A tyrosine set among leucines and isoleucines is the landmark of this site on the target, a bacterial integrase core domain protein (the sequence may be just one domain of it). The site consists of largely hydrophobic strands bordered by glycine-rich loops, and the binder is a nanobody of 113 residues. Every structure and outcome described here is a model's prediction, and none has been measured in an experiment.

Target sequence: MHKLGLKGIRRNKRKYSSYKGTIGKIAPNLIHRDFFAPMPNMKWHTDITEFHLNGEKLYLSPILDGCGGDIVAYSISKHPDMDLVMTMLDKAFVKETALNNCTFHTDQGCQYQNPQYQRALKLQGITQSMSRKGNSMDDV

Starting nanobody: QVQLQESGGGLVQPGGSLRLSCAASGTTGSFLLLGWYRQAPGKERELVASIFEGGIASYAESVEGRFTISRDNVKNTLYLQMNSLKPEDTAMYYCRDEVRGSWGQGTQVTVSS

Structure prediction before any mutation:
Amino acid sequence: MHKLGLKGIRRNKRKYSSYKGTIGKIAPNLIHRDFFAPMPNMKWHTDITEFHLNGEKLYLSPILDGCGGDIVAYSISKHPDMDLVMTMLDKAFVKETALNNCTFHTDQGCQYQNPQYQRALKLQGITQSMSRKGNSMDDV
Amino acid sequence: QVQLQESGGGLVQPGGSLRLSCAASGTTGSFLLLGWYRQAPGKERELVASIFEGGIASYAESVEGRFTISRDNVKNTLYLQMNSLKPEDTAMYYCRDEVRGSWGQGTQVTVSS
């Protein structure tokens, strides 16, 4: 749950979203606010996190496993673009090979709507899932 | 699920020092990016410092040179060394797992003569 139980920040101000409307294929929401899994590589999720280092803005794109909250892989770049997320996938797919029962959840960011990203998931047998626009309860 | 527990707050005179700790647990995975935030009465919560697992740190301008963030990856503990404290540093201090979005309960720092 992103919410802190307070009236403060309703959305994660640290998260970066490149959502710009529907510019590609939107996957259904298959998580329904249940991000926990009893086994590794059953539920993955990712979100881009912005942070600063020495006056420069950097972007972190990690894969979190729903079993125990482990970090499967991550990438860092000065740009929140396709290279950031595809590098993340490349690193993950070197480490993990039995992903045909994995559901991978994101927001509706344009990187995740991109056919290159979606084909990479399909080749591994991964089922894509996306939160609905404006529904922060579907995010971790 | 991630659990974060801050400690080390207290009452200190201007110019004094405090060291905050945040014990992180509840996951078998690493903590990639951890941060200290603070919230003064009537103000929004603001980032004070952050640190990546490799030791690379960043600081808000208002604390740079006075505060030092560090971490012990074996104990999964985050630290904030606060020197040359000013009344303006009075706030509730929180640690956060920036990747998972988890917050601690906070520890109060009060700088008062």

That tyrosine is the target's Tyr74. At the start it meets the binder's Leu32, in the first complementarity-determining loop (CDR1), and Phe52, in CDR2. From CDR3, Val99 and Arg100 rest against the target's Leu64. Each variant is made from the current lead, the best design so far, and compared with it.

I56A, in CDR2, ranks far worse than the starting design. The binder's Ile56 lies against the target's Leu53, a pairing of two branched hydrophobic side chains. With alanine, the model cannot place the nanobody with confidence. A lone methyl group is probably too short to cover that leucine, and Ile56 stays.

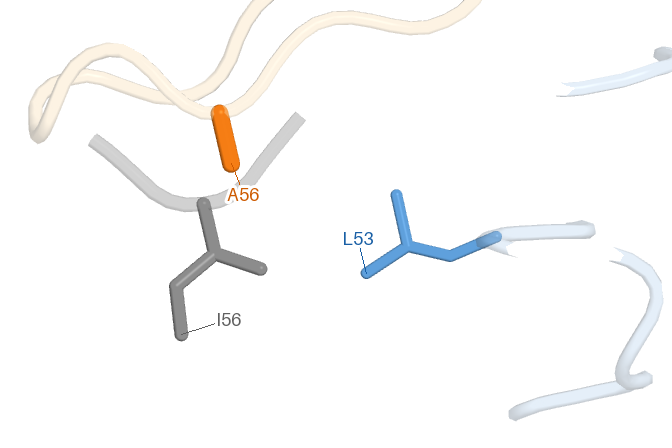
I56A beside the target's Leu53, with the old side chain in gray, the new one in orange and target residues in blue. Throughout, dashed lines are the polar contacts of just the one model drawn; the text counts only contacts that most of the models share.

With L32Y, in CDR1, computed binding goes down sharply. The binder's Leu32 nestles among the target's Leu60, Ile71 and Tyr74, whereas the tyrosine variant has no reliable binding mode. A rigid ring tipped with a hydroxyl may be too long, or too polar at its end, for this space.

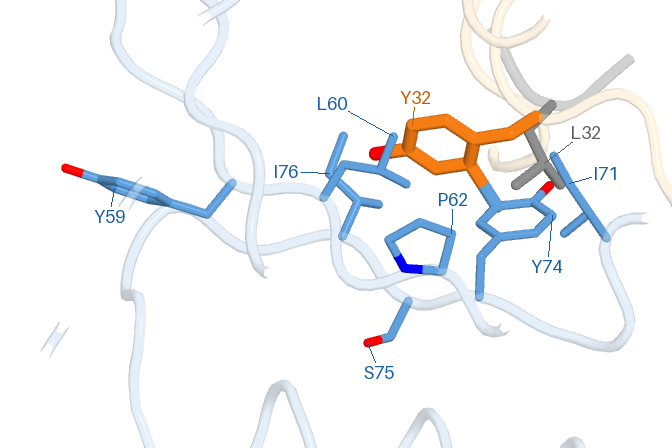
L32Y with target residues including Leu60, Pro62, Ile71, Tyr74 and Ile76.

L32S is much less likely to bind, by the model. Where leucine meets the target's Leu60, Ile71 and Tyr74, serine offers only a short polar side chain, and no convincing complex emerges. Crowding cannot explain both this result and the tyrosine one, so the position seems to need a hydrophobic group that fills the space without overfilling it.

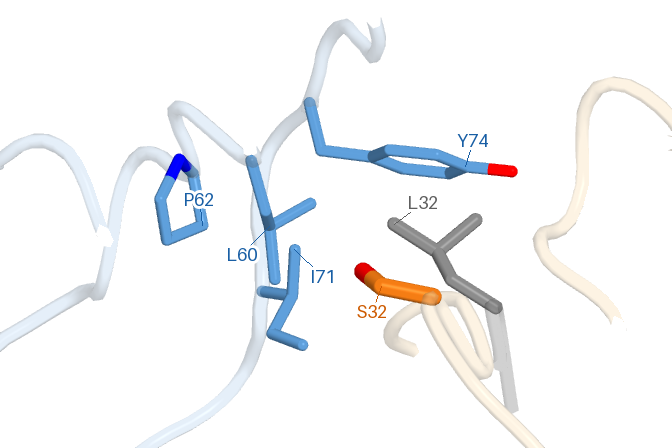
L32S with the target's Leu60, Pro62, Ile71 and Tyr74.

S30Y, also in CDR1, outperforms the starting design in silico. The binder's Ser30 only grazes the target's Ile71, while the tyrosine packs against it. The nanobody also shifts, bringing its Thr27 against the target's Gly68 and its Arg100 against Ile71. Fuller burial of that isoleucine is a plausible source of the gain, since an aromatic ring offers a broad nonpolar face. This variant becomes the current lead.

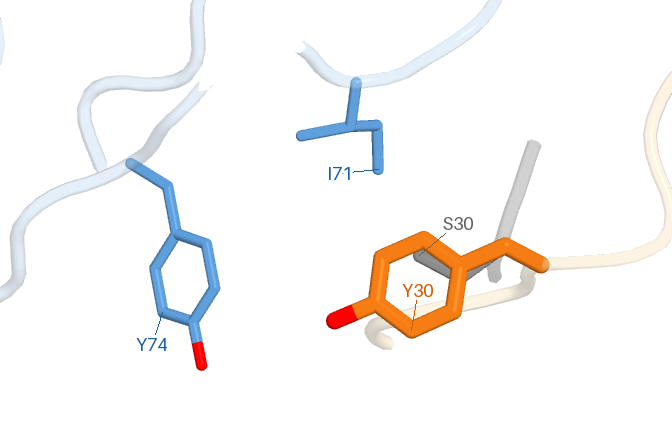
S30Y near the target's Ile71 and Tyr74.

L33D ranks far below the current lead. In the lead, this CDR1 leucine makes only light contact with the target's Phe51 and Leu60, yet the aspartate variant cannot be docked with any certainty. The likely problem is a carboxylate giving up water next to hydrophobic side chains that offer nothing in return. Even a lightly engaged position may be particular about its chemistry.

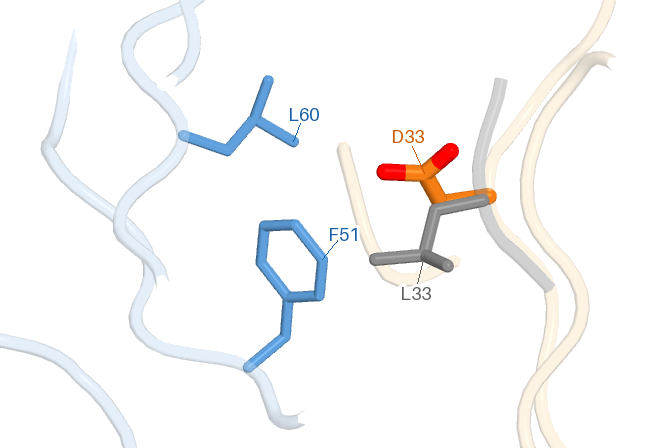
L33D, laid onto the earlier design's pose, with the target's Phe51 and Leu60.

E98T, in CDR3, lowers computed binding. Glutamate and threonine alike only brush the target's Thr49, although the nanobody sits differently after the substitution. The contacts do not explain the loss, and the binder keeps Glu98.

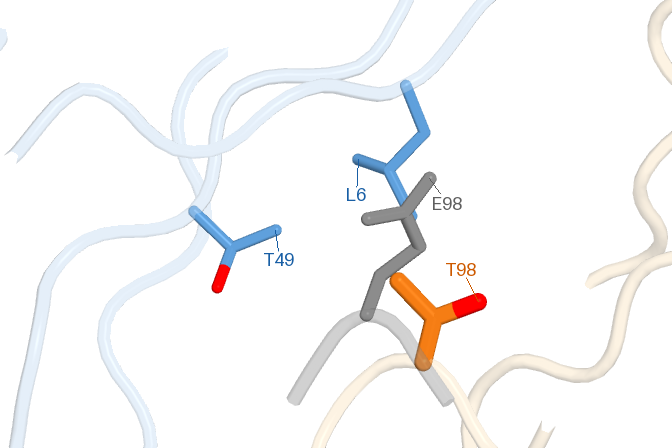
E98T with the target's Leu6 and Thr49.

G29S+S50N is more likely to bind, by the model. In CDR1, neither Gly29 nor Ser29 holds a consistent contact with the target. In CDR2, Ser50 has none either, while Asn50 just reaches the target's Phe51 and His52. The binding pose moves, perhaps because serine stiffens a loop or because asparagine nudges the interface. Neither substitution is tested alone, so neither can take the credit, and both pass into the current lead.

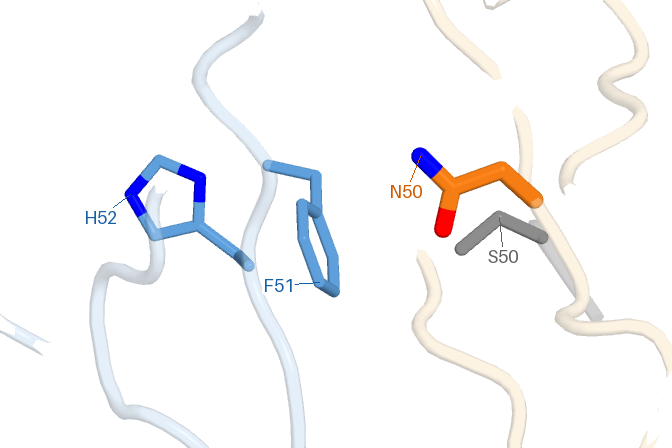
S50N, from the variant G29S+S50N, with the target's Phe51 and His52.

L32W underperforms by a wide margin in silico. The lead's Leu32 still sits among the target's Leu60, Ile71 and Tyr74, and with tryptophan the model settles on no dependable arrangement. Tryptophan has ample nonpolar surface, which suggests that hydrophobicity is not enough here and that size and shape matter too.

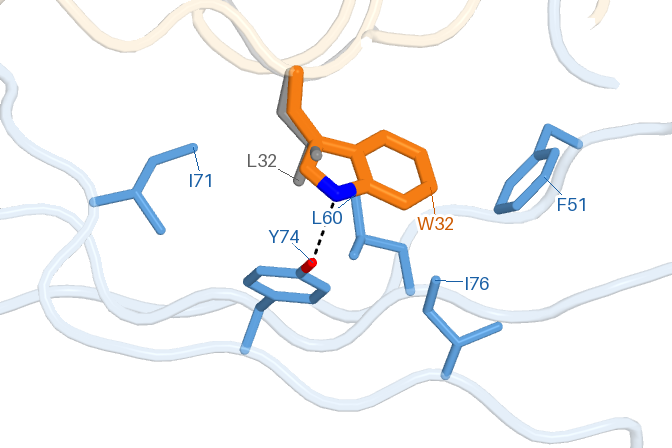
L32W with the target's Phe51, Leu60, Ile71, Tyr74 and Ile76.

T28H, in CDR1, ranks worse. The binder's Thr28 forms a hydrogen bond with the target's Asp70. Histidine instead bonds to the backbone of the target's Gly68 and lies along Gly68, Gly69 and Asp70. The nanobody moves, and its Thr27 loses its packing against Gly68. The larger residue may be gaining its contacts at its neighbor's expense, so judge a substitution by the whole interface. Thr28 stays.

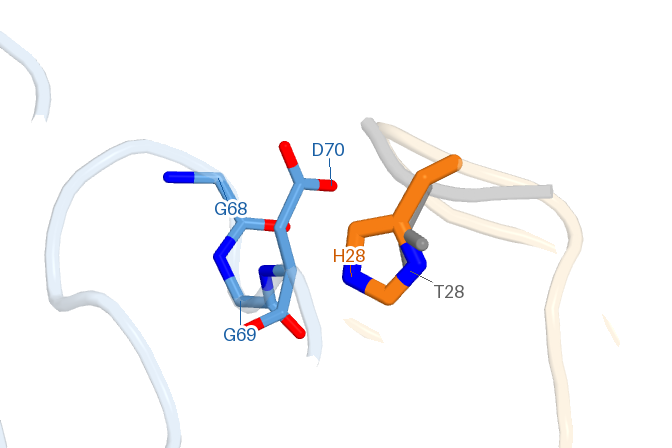
T28H beside the target's Gly68, Gly69 and Asp70.

With Y30S, which restores the starting residue, computed binding goes down. The ring's packing against the target's Ile71 dwindles to a glancing touch, and the pose changes. The binder's Thr27 trades its packing on the target's Gly68 for a hydrogen bond to Asp70, while the binder's Ser29 meets Asp70 and bonds to the backbone of Ile71. These additions apparently fail to make up for the ring, and Tyr30 is kept.

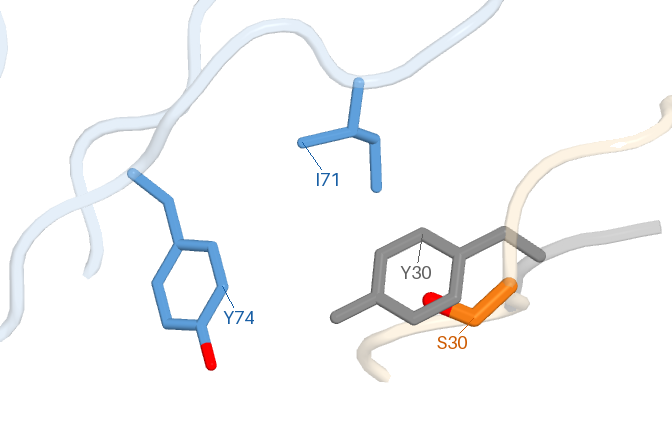
Y30S near the target's Ile71 and Tyr74.

Y30F ranks about level with the current lead. Phenylalanine covers the target's Ile71 as tyrosine does, though the nanobody shifts and its Ser58 loses a hydrogen bond to the backbone of the target's His52. Taken with the serine results, this suggests that the ring does the work and the hydroxyl is dispensable. The lead retains its tyrosine.

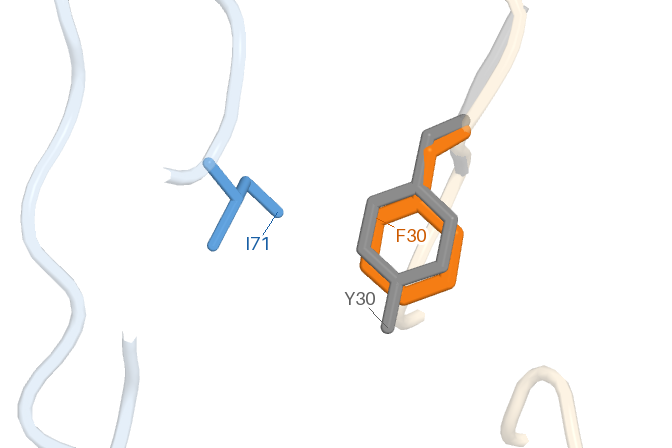
Y30F with the target's Ile71, the old binder laid onto the new pose.

L32D+V99G makes the design far less likely to bind, by the model. The lead's Leu32 contacts the target's Leu60, Ile71 and Tyr74, and its Val99 contacts the target's Pro62 and Leu64. The variant yields no trustworthy pose. Aspartate brings a charge to one hydrophobic patch while glycine withdraws a side chain from the other, so either or both could be responsible.

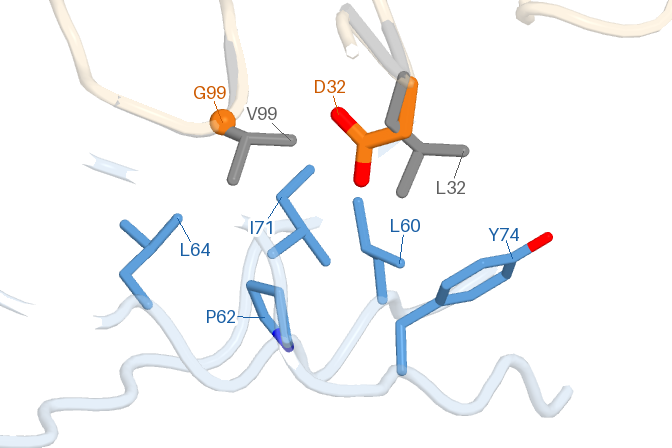
L32D+V99G, laid onto the earlier design's pose, with the target's Leu60, Pro62, Leu64, Ile71 and Tyr74.

S58D, in CDR2, raises computed binding. The binder's Ser58 hydrogen-bonds to the backbone of the target's His52. Aspartate instead rests against His52 and bonds to the backbone of the target's Gly55, and in the adjusted pose the binder's Phe52 gains contact with the target's Leu53. A carboxylate is a good acceptor for backbone amides, which may be why it suits this loop, though the added hydrophobic contact could also contribute. S58D joins the current lead.

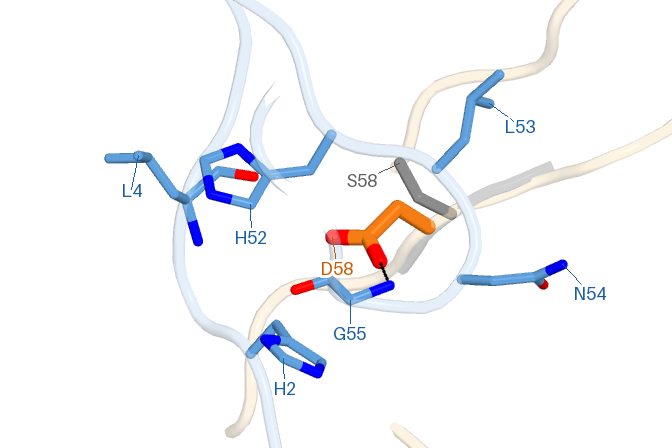
S58D with target residues including His52, Leu53, Asn54 and Gly55.

T28W underperforms the current lead in silico. In this lead, Thr28 only skims the target's Gly68, Gly69 and Asp70. Tryptophan presses on Gly68 and bonds to its backbone, but the binder's framework residue Gln1 loses its own packing there, along with hydrogen bonds to the backbone of the target's Gly66 and Gly69. As with histidine, a large ring seems to displace another binder residue from this loop.

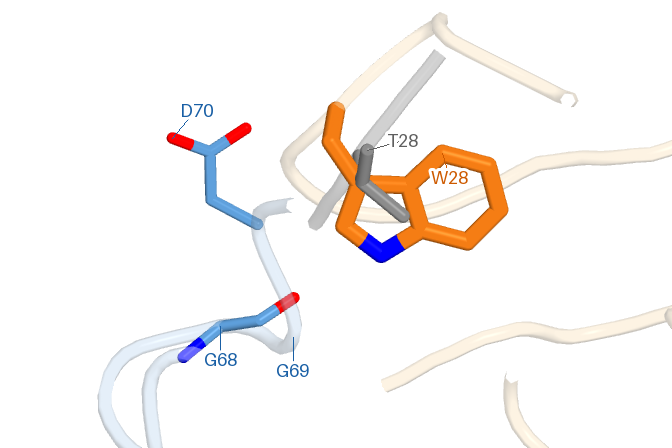
T28W beside the target's Gly68, Gly69 and Asp70.

A57N+D58W, both in CDR2, ranks worse. Alanine and asparagine are equally marginal against the target's Leu53 and Asn54. Tryptophan keeps contact with the target's His52 but lacks aspartate's bond to the Gly55 backbone. The pose shifts, and the binder's Gln1 picks up a hydrogen bond to the backbone of the target's Gly68. Losing the Gly55 bond is a reasonable explanation, but the effects of the two substitutions cannot be separated, and neither is kept.

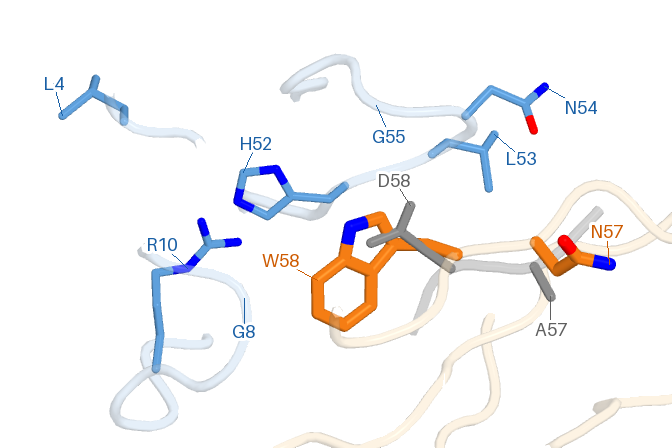
A57N+D58W with target residues including His52, Leu53, Asn54 and Gly55.

With L32R, computed binding falls steeply. Leucine's fit among the target's Leu60, Ile71 and Tyr74 gives way to a complex the model cannot resolve with confidence. Arginine is both long and charged, so it probably suits this compact hydrophobic space on neither count.

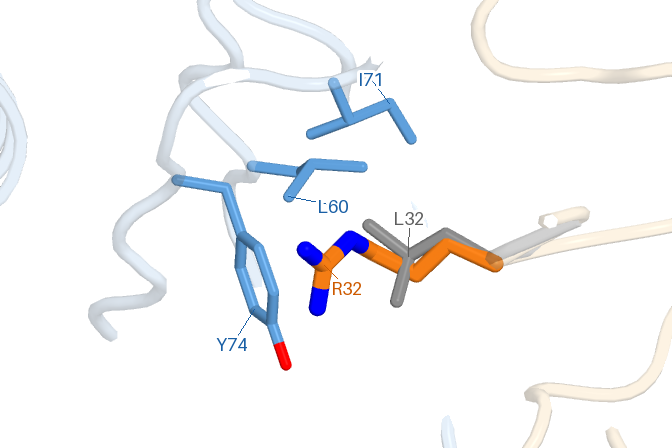
L32R, laid onto the earlier design's pose, with the target's Leu60, Ile71 and Tyr74.

The best design overall carries G29S+S30Y+S50N+S58D. It ranks far better than the starting nanobody, and the model is moderately confident in its interface.

Final sequence: QVQLQESGGGLVQPGGSLRLSCAASGTTSYFLLLGWYRQAPGKERELVANIFEGGIADYAESVEGRFTISRDNVKNTLYLQMNSLKPEDTAMYYCRDEVRGSWGQGTQVTVSS

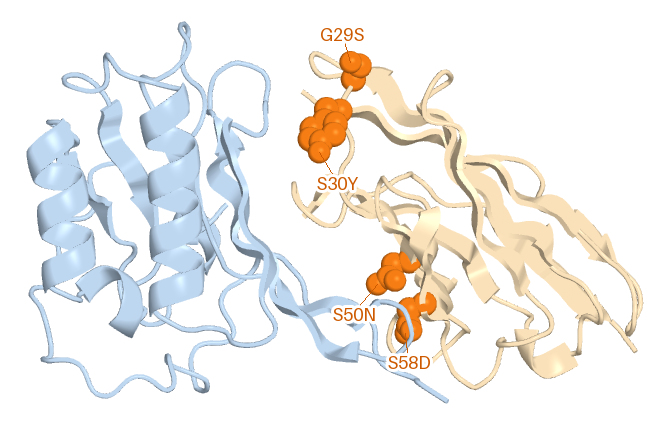
The whole final complex, with the target in pale blue, the binder in pale orange and the side chains that differ from the start as orange spheres.

The predictions favor a binder that covers this target's hydrophobic strands with closely fitting nonpolar side chains. The clearest preference is for leucine at binder position 32, facing the target's Leu60, Ile71 and Tyr74. They also favor an aromatic ring, tyrosine or phenylalanine, at position 30 over the target's Ile71, leucine at 33 by the target's Phe51, and isoleucine at 56 against the target's Leu53. The binder's Phe52 meets the target's Phe51, Leu53 and Ile76, and its Val99 and Arg100 cover the area around the target's Leu64, though none of these binder residues is tested alone.

Around that core, the predictions favor hydrogen bonds to the backbone of the target's loops: from the binder's Asp58 to Gly55, and from its Gln1, Thr27 and Arg100 to the stretch from Gly66 to Gly69. The binder's Glu53 also bonds to the target's Tyr74, while its Ser29 and Asn50 are supported only as a pair. On the binder, the model disfavors aromatic, small polar or charged residues at 32, aspartate at 33, trimmed side chains at 30 or 56, threonine at 98, the pair A57N+D58W, and bulky rings at 28, whose new contacts come with losses elsewhere.